Designing a nanobody against a Thermomicrobium DUF5615 protein

The binder covers a patch of the target formed by two helical stretches and the loop between them, where hydrophobic side chains lie among charged ones. The target is a DUF5615 family PIN-like protein from Thermomicrobium sp., and the binder is a nanobody. Every structure and binding outcome here is computed, not measured.

Target sequence: MQRTAGSPHVLAFLRDESAPKPLADWLERRGHRVVSLTELLPPGSPDDAVVAVAAREALIVLTCDQHFRDRQRHQHVAFLVLDIRPPQELIAIMERVVELIEAHSSWCQRNDHPFRATLTRNKYTVCR

Starting binder: EVQLVESGGGLVQAGGSLRLSCVASGISLSGNGNAWYRQPPGNERDWVATILGKIIVYADSVKGRFTVSRDNAKNTLYLQMNSLEPEDTATYYCWDSVANIWGQGTLVTVSS

Backbone model:
């Protein structure tokens, strides 16, 4: 099903190796797009390559790697940074907040604002 | 056997141009992600460019000077390098995402 411009519920992610495949599969079953970094770059590729691909393709970097929280270096690129957890726990957290993430992404698209957020154990933080 | 073979490296003067080729055998490049990396003498391998379908992305250091392309009929990945500078001196490697393999590399030396 294709959605009209201005209200997409479909998220698009660039998943690095730290974000587990079961989470990516869960997102795809929900109708979201997930591109795996291994399709685009060899393992161990530098952050600058990852950021360049994400920015070019308007993908949200989906990662458990906490160094992506340094927003001064990567302020123009969308991120969703997760705590390191077993895949089942990450999916449970995402189930509670995915509709909020979808709404936030839709708002960012309508307002030409980069999507940036972090998700910790008990808190989804929107970063404007 | 699945193999990538780079060629087209050599000695070129600064400001010059060179086209590298990466021919794949045993696997089709069509639909795959491919990348060029380079390793300057005594240094780590650096990302140069990536192509996956319509996604084409370059490192800032080569943007505007290098162009990656692929000819699926010839099963060949290309890197067109223009306005070469001495800091472009490196061994250039291609990579395929599906097989997760590298070629052997081709040496590019840019003299002033």
């Amino acid at each position: 099903m294709q959605r009209t411009a201005g209200s997409p519920h479909v998220l698009a992610f660039l998943r690095d190796e730290s974000a587990p495949k079961p989470l990516a599969d869960w997102l795809e079953r929900r109708g979201h797009r997930v591109v795996s970094l291994t399709e685009l770059l060899p393992p161990g590729s530098p952050d600058d390559a990852v950021v360049a691909v994400a920015a070019r393709e308007a993908l949200i970097v989906l990662t458990c790697d906490q160094h992506f929280r340094d927003r001064q270096r990567h302020q123009h690129v969308a991120f969703l940074v997760l705590d390191i957890r077993p895949p089942q726990e990450l999916i449970a957290i995402m189930e509670r907040v995915v509709e909020l993430i979808e709404a936030h992404s839709s708002w960012c698209q309508r307002n030409d604002h980069p999507f940036r957020a972090t998700l910790t154990r008990n808190k989804y933080t929107v970063c404007r | 056997e699945v193999q990538l073979v780079e060629s087209g490296g050599g000695l070129v003067q600064a400001g010059g141009s060179l086209r590298l080729s990466c021919v794949a055998s045993g696997i089709s490049l069509s639909g795959n992600g491919n990348a060029w990396y380079r390793q300057p003498p005594g240094n780590e391998r650096d990302w140069v460019a990536t192509i996956l379908g319509k996604i084409i992305v370059y490192a800032d250091s080569v943007k505007g000077r290098f162009t990656v392309s692929r000819d699926n009929a010839k099963n060949t990945l290309y890197l067109q390098m223009n306005s070469l500078e001495p800091e472009d001196t490196a061994t250039y490697y291609c990579w395929d995402s599906v097989a997760n393999i590298w070629g052997q590399g081709t040496l590019v030396t840019v003299s002033s």

Residues are numbered sequentially along each chain, not by an antibody scheme. Initially, the binder's framework residues Y37 and W102 rest against target P42, and its W47 against target L41, A49 and A52. Binder W95, in CDR3, covers target L40, L41 and P42, while CDR2 reaches from target L40 to E57. All swaps are in the binder.

Step 1. T50->G with I56->E is predicted to bind worse than the starting design. In CDR2, T50 lies against target L40 and hydrogen bonds to its backbone, while I56 grazes target R56. Glycine has no side chain to do the threonine's work, but the variant has no reliable pose and neither swap can be singled out. Both are dropped.

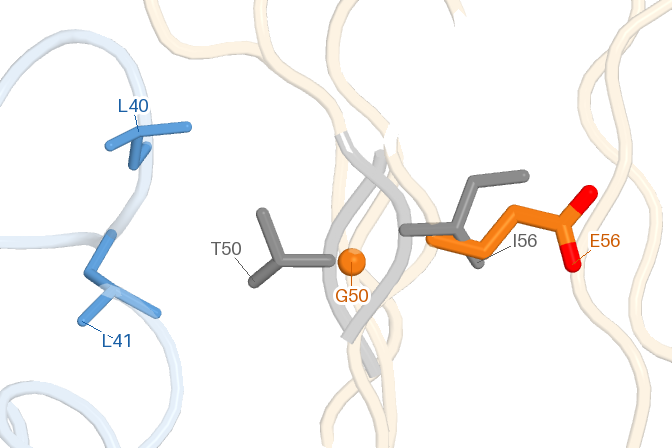
T50->G and I56->E laid onto the earlier pose near target L40 and L41, with old side chains gray, new ones orange and target residues blue. These views use one predicted model apiece and draw its polar contacts as dashes; the text goes by what most predictions agree on, which may be fewer bonds.

Step 2. The model suggests that L52->F with I56->V leaves affinity about where it was. In CDR2, F52 keeps the leucine's contact with target L40 and adds E39, while V56 makes a backbone hydrogen bond to target R56. These hydrophobic replacements seem tolerated, but are not kept.

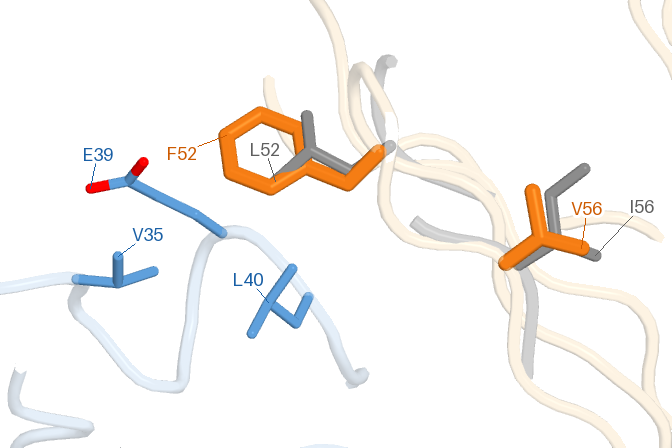
L52->F and I56->V, with target V35, E39 and L40.

Step 3. Following L52->T, the target is expected to be bound less well than by the starting design. Threonine is shorter and more polar than leucine, so it probably covers target L40 poorly in this setting, though no dependable pose confirms this. L52 stays.

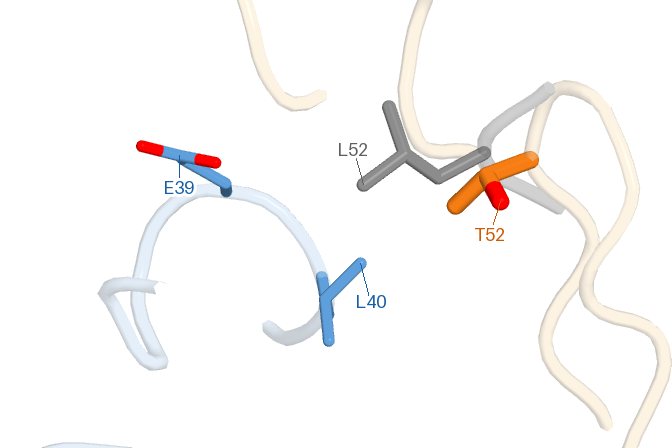
L52->T, with target E39 and L40.

Step 4. G33->E with T50->S yields a binder predicted to grip less firmly. G33, in CDR1, brushes target E39, so glutamate could bring like charges together, while serine lacks the methyl group that T50 can offer target L40. The pose is uncertain, either swap could be responsible, and neither is kept.

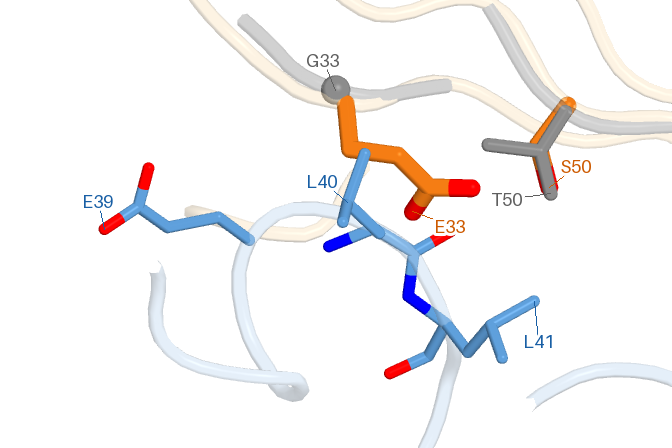
G33->E and T50->S laid onto the earlier pose, with target E39, L40 and L41.

Step 5. S30->E with G53->D makes little difference to predicted binding. Neither position, in CDR1 and CDR2 respectively, touches the target consistently before or after, which may explain why the acids are tolerated. Binder L52 gains a contact with target E39, but the starting design stands.

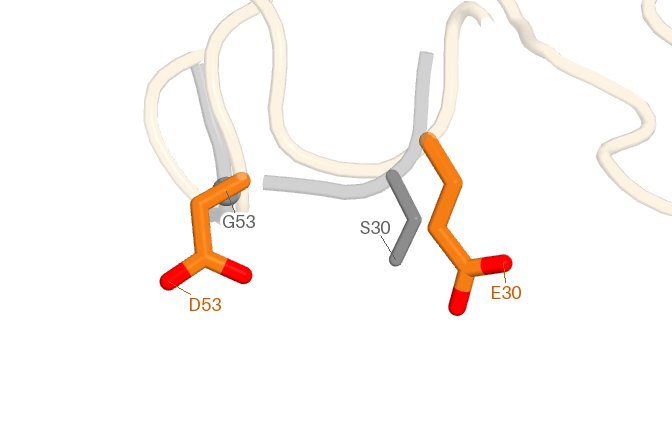
S30->E and G53->D, with no target residue close enough to draw.

Step 6. N32->K is predicted to make the binder more potent. The CDR1 asparagine has no lasting contact, whereas the longer, positive lysine forms a salt bridge with target E39, the likely source of the gain. Elsewhere, binder W47 gains target V53, binder V57 loses target A52, and binder K63 nears the like charge of target R56. This becomes the best design so far.

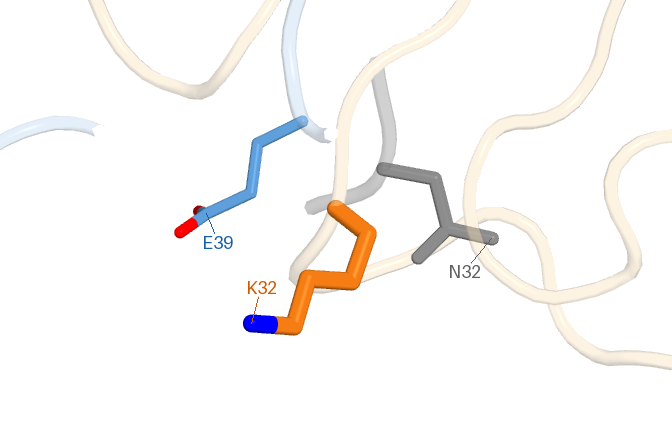
N32->K, with target E39.

Step 7. T50->R ranks far below the best design so far in predicted binding. No credible pose emerges, but a long, charged arginine probably cannot fit where threonine nestles against target L40 and bonds to its backbone. T50 stays.

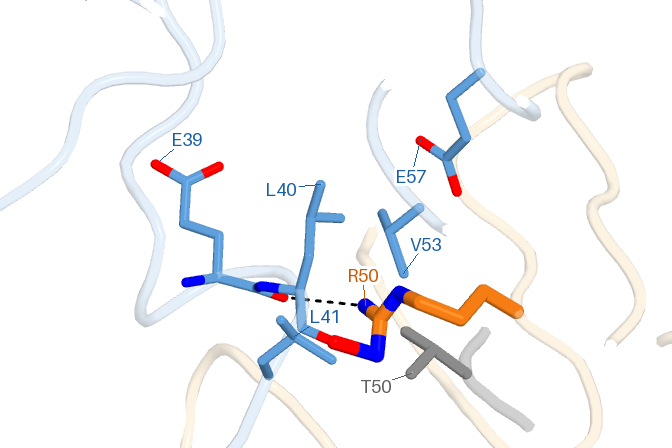
T50->R, with target E39, L40, L41, V53 and E57.

Step 8. The model suggests that I55->Q with A59->V lowers affinity sharply. In CDR2, I55 lies against target L40 and E57, while A59 has no regular partner. With the variant's position unresolved, the contacts cannot say whether the polar glutamine or the bulkier valine is at fault. Both are discarded.

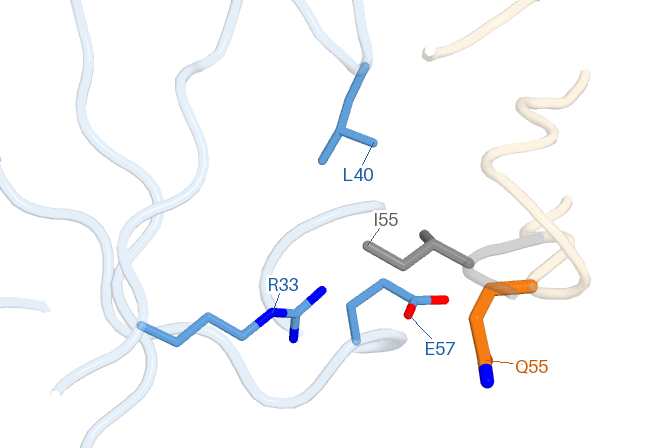
I55->Q, with target R33, L40 and E57.

Step 9. Following Y58->I and S97->G, the target is expected to be bound much less well. Y58, in CDR2, only skims target R56, while S97, in CDR3, sits against target E39. Glycine may weaken that contact or loosen the loop, but there is no trustworthy pose and the tyrosine's loss may also matter. Neither swap is kept.

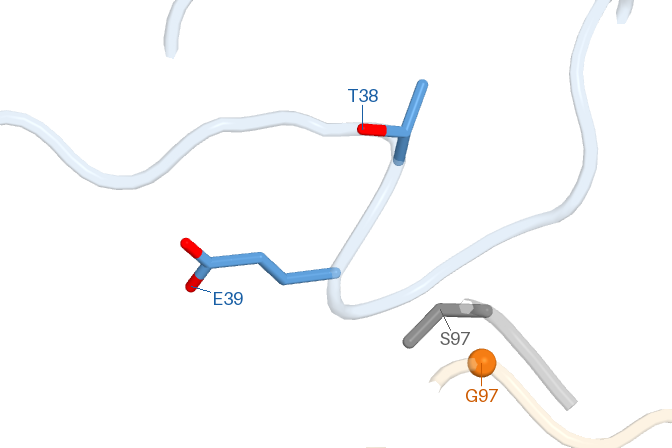
S97->G, with target T38 and E39.

Step 10. G53->S with I55->G yields a binder predicted to grip more firmly. Where G53 had no stable contact, serine hydrogen bonds to target E57, a natural partner for a hydroxyl. G55 gives up the isoleucine's contacts with target L40 and E57 and just grazes R56.

The binder also appears to shift. Its W47 exchanges target L41 and V53 for P46 and D48, and its T50 gains target L41 while losing the bond to L40. The swaps cannot be credited separately, and both enter the best design so far.

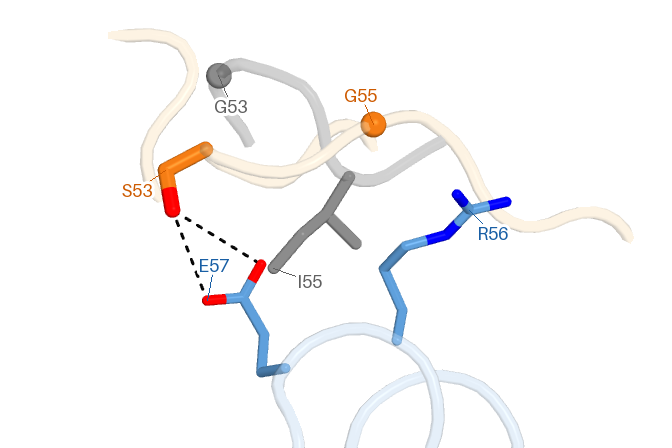
G53->S and I55->G, with the old binder laid onto the new pose beside target R56 and E57.

Step 11. V57->F with W95->V brings a large predicted loss. V57, in CDR2, fits against target A52 and R56, where phenylalanine may be too bulky. Valine, in turn, is unlikely to span target L40, L41 and P42 as W95 does. The model cannot place this variant with confidence, and both swaps are dropped.

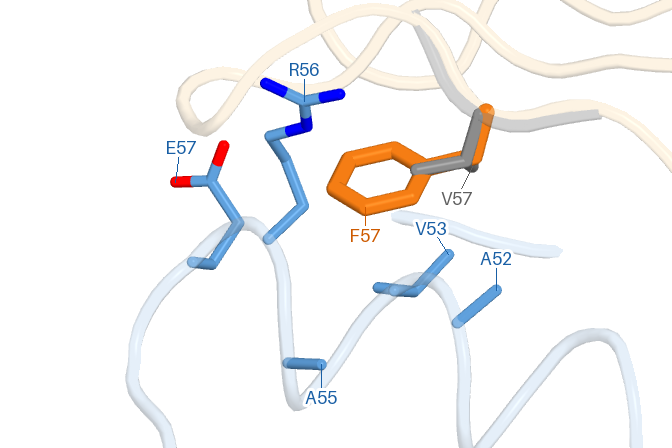
V57->F laid onto the earlier pose, with target A52, V53, A55, R56 and E57.

Step 12. V57->I with S97->N is predicted to make the binder far less potent. Yet I57 keeps target A52 and R56 and adds V53, and N97 preserves the serine's packing and hydrogen bond to the backbone of target E39. Binder T50 loses target V53, and binder K54 loses its backbone bond to target E57, but the contacts hardly explain so large a drop. Neither swap is kept.

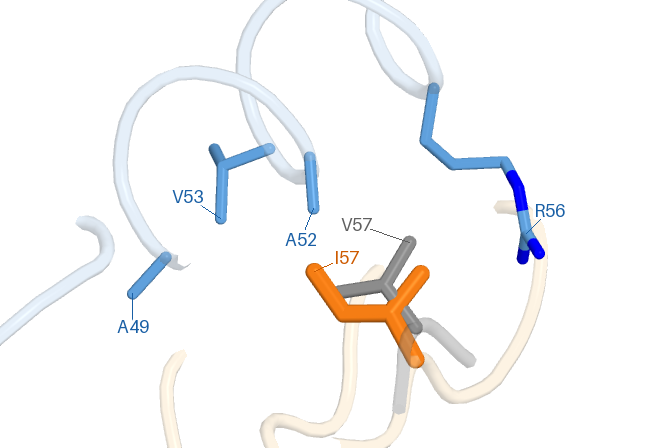
V57->I, with target A49, A52, V53 and R56.

Step 13. G55->N with V57->T scores far below the best design so far in predicted binding. Asparagine may crowd the loop beside target R56, and threonine puts a hydroxyl where valine meets the nonpolar target A52. No convincing pose is available to test either idea, and both swaps are discarded.

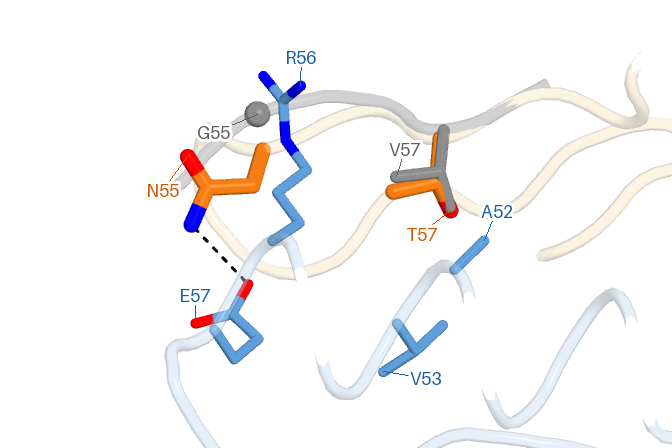
G55->N and V57->T, with target A52, V53, R56 and E57.

Step 14. The model suggests that K54->M leaves affinity essentially unchanged. Both side chains at this CDR2 position lie along target R56 and E57, and the backbone hydrogen bond to E57 persists. A long side chain therefore seems to serve with or without a charge. K54 stays.

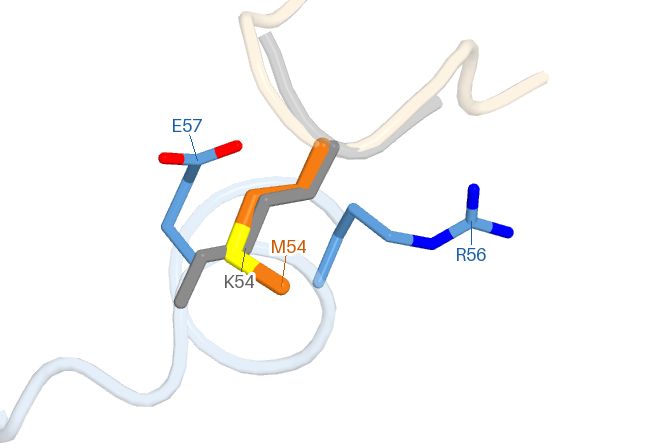
K54->M, with target R56 and E57.

Step 15. Following K32->I and G55->I, the target is expected to be bound far more weakly. By now K32 only brushes target E39 and L40, though its charge may still help. Isoleucine at 55 served in the starting design, but may no longer fit beside target R56 after the shift. The pose is uncertain and the effects inseparable, so both swaps are dropped.

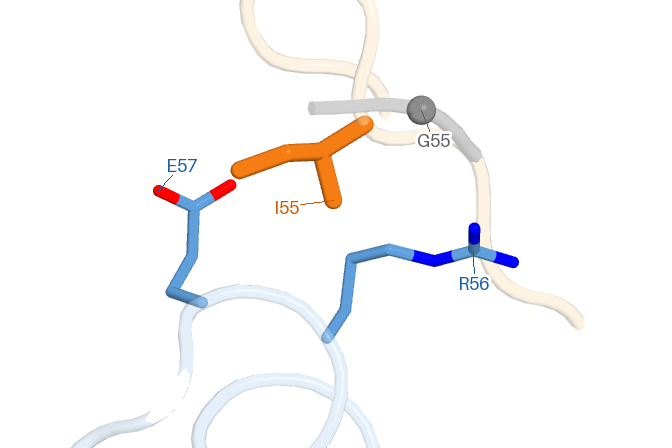
G55->I laid onto the earlier pose, with target R56 and E57.

Step 16. S30->R with L52->T yields a binder predicted to grip more firmly. Position 30 still has no persistent contact. L52 by now touches target L40, V53, R56 and E57, and threonine relinquishes L40, keeps the rest and hydrogen bonds to E57. Binder V57 gains target V53, while binder K54 loses its backbone bond to target E57.

L52->T alone was unfavorable in step 3, so the shifted pose may be what gives its hydroxyl a partner, although R30 could also contribute. Both swaps are carried forward.

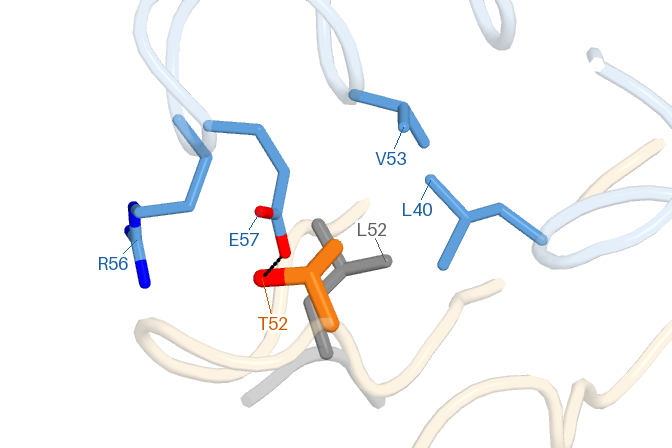
L52->T, with target L40, V53, R56 and E57.

Step 17. S28->K makes no real difference to predicted binding. Neither residue at this CDR1 position makes regular contact with the target, so the added charge seems to find no partner. S28 stays.

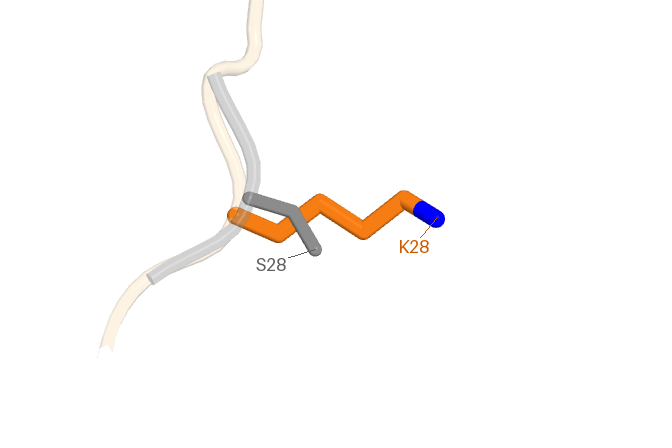
S28->K, with no target residue close enough to draw.

The best design overall comes from step 16 and carries S30->R, N32->K, L52->T, G53->S and I55->G. It is predicted to bind far better than the start, with moderate confidence in the modelled interface.

Final binder: EVQLVESGGGLVQAGGSLRLSCVASGISLRGKGNAWYRQPPGNERDWVATITSKGIVYADSVKGRFTVSRDNAKNTLYLQMNSLEPEDTATYYCWDSVANIWGQGTLVTVSS

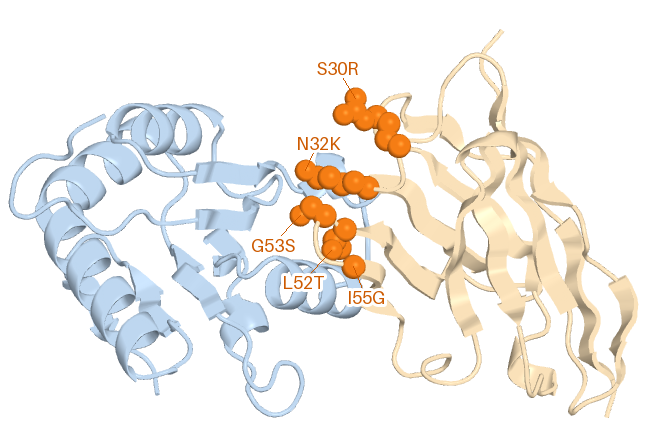
The whole final complex, with the target pale blue, the binder pale orange and side chains that differ from the start as orange spheres.

The predictions favor aromatic cover for target L40, L41 and P42, supplied by binder W95 with Y37 and W102 at the proline, and for the start of the following helix, supplied by binder W47. They favor compact, branched residues against that helix, with binder T50 and V57 both meeting target V53. Target E57 suits small hydroxyl donors at binder 52 and 53, in a loop with glycine at 55. Near target E39 and L40, the preferred binder residues are lysine at 32, although its salt bridge does not persist, and serine at 97.

The clearest thing to avoid is a large charged residue at binder 50. Changes to binder V57, W95, S97 and G55 also fare badly in the predictions, though only ever tested in pairs. Binder 28 accepts a charge and 54 can lose one, while the preference at 52 appears to depend on how the rest of the loop sits.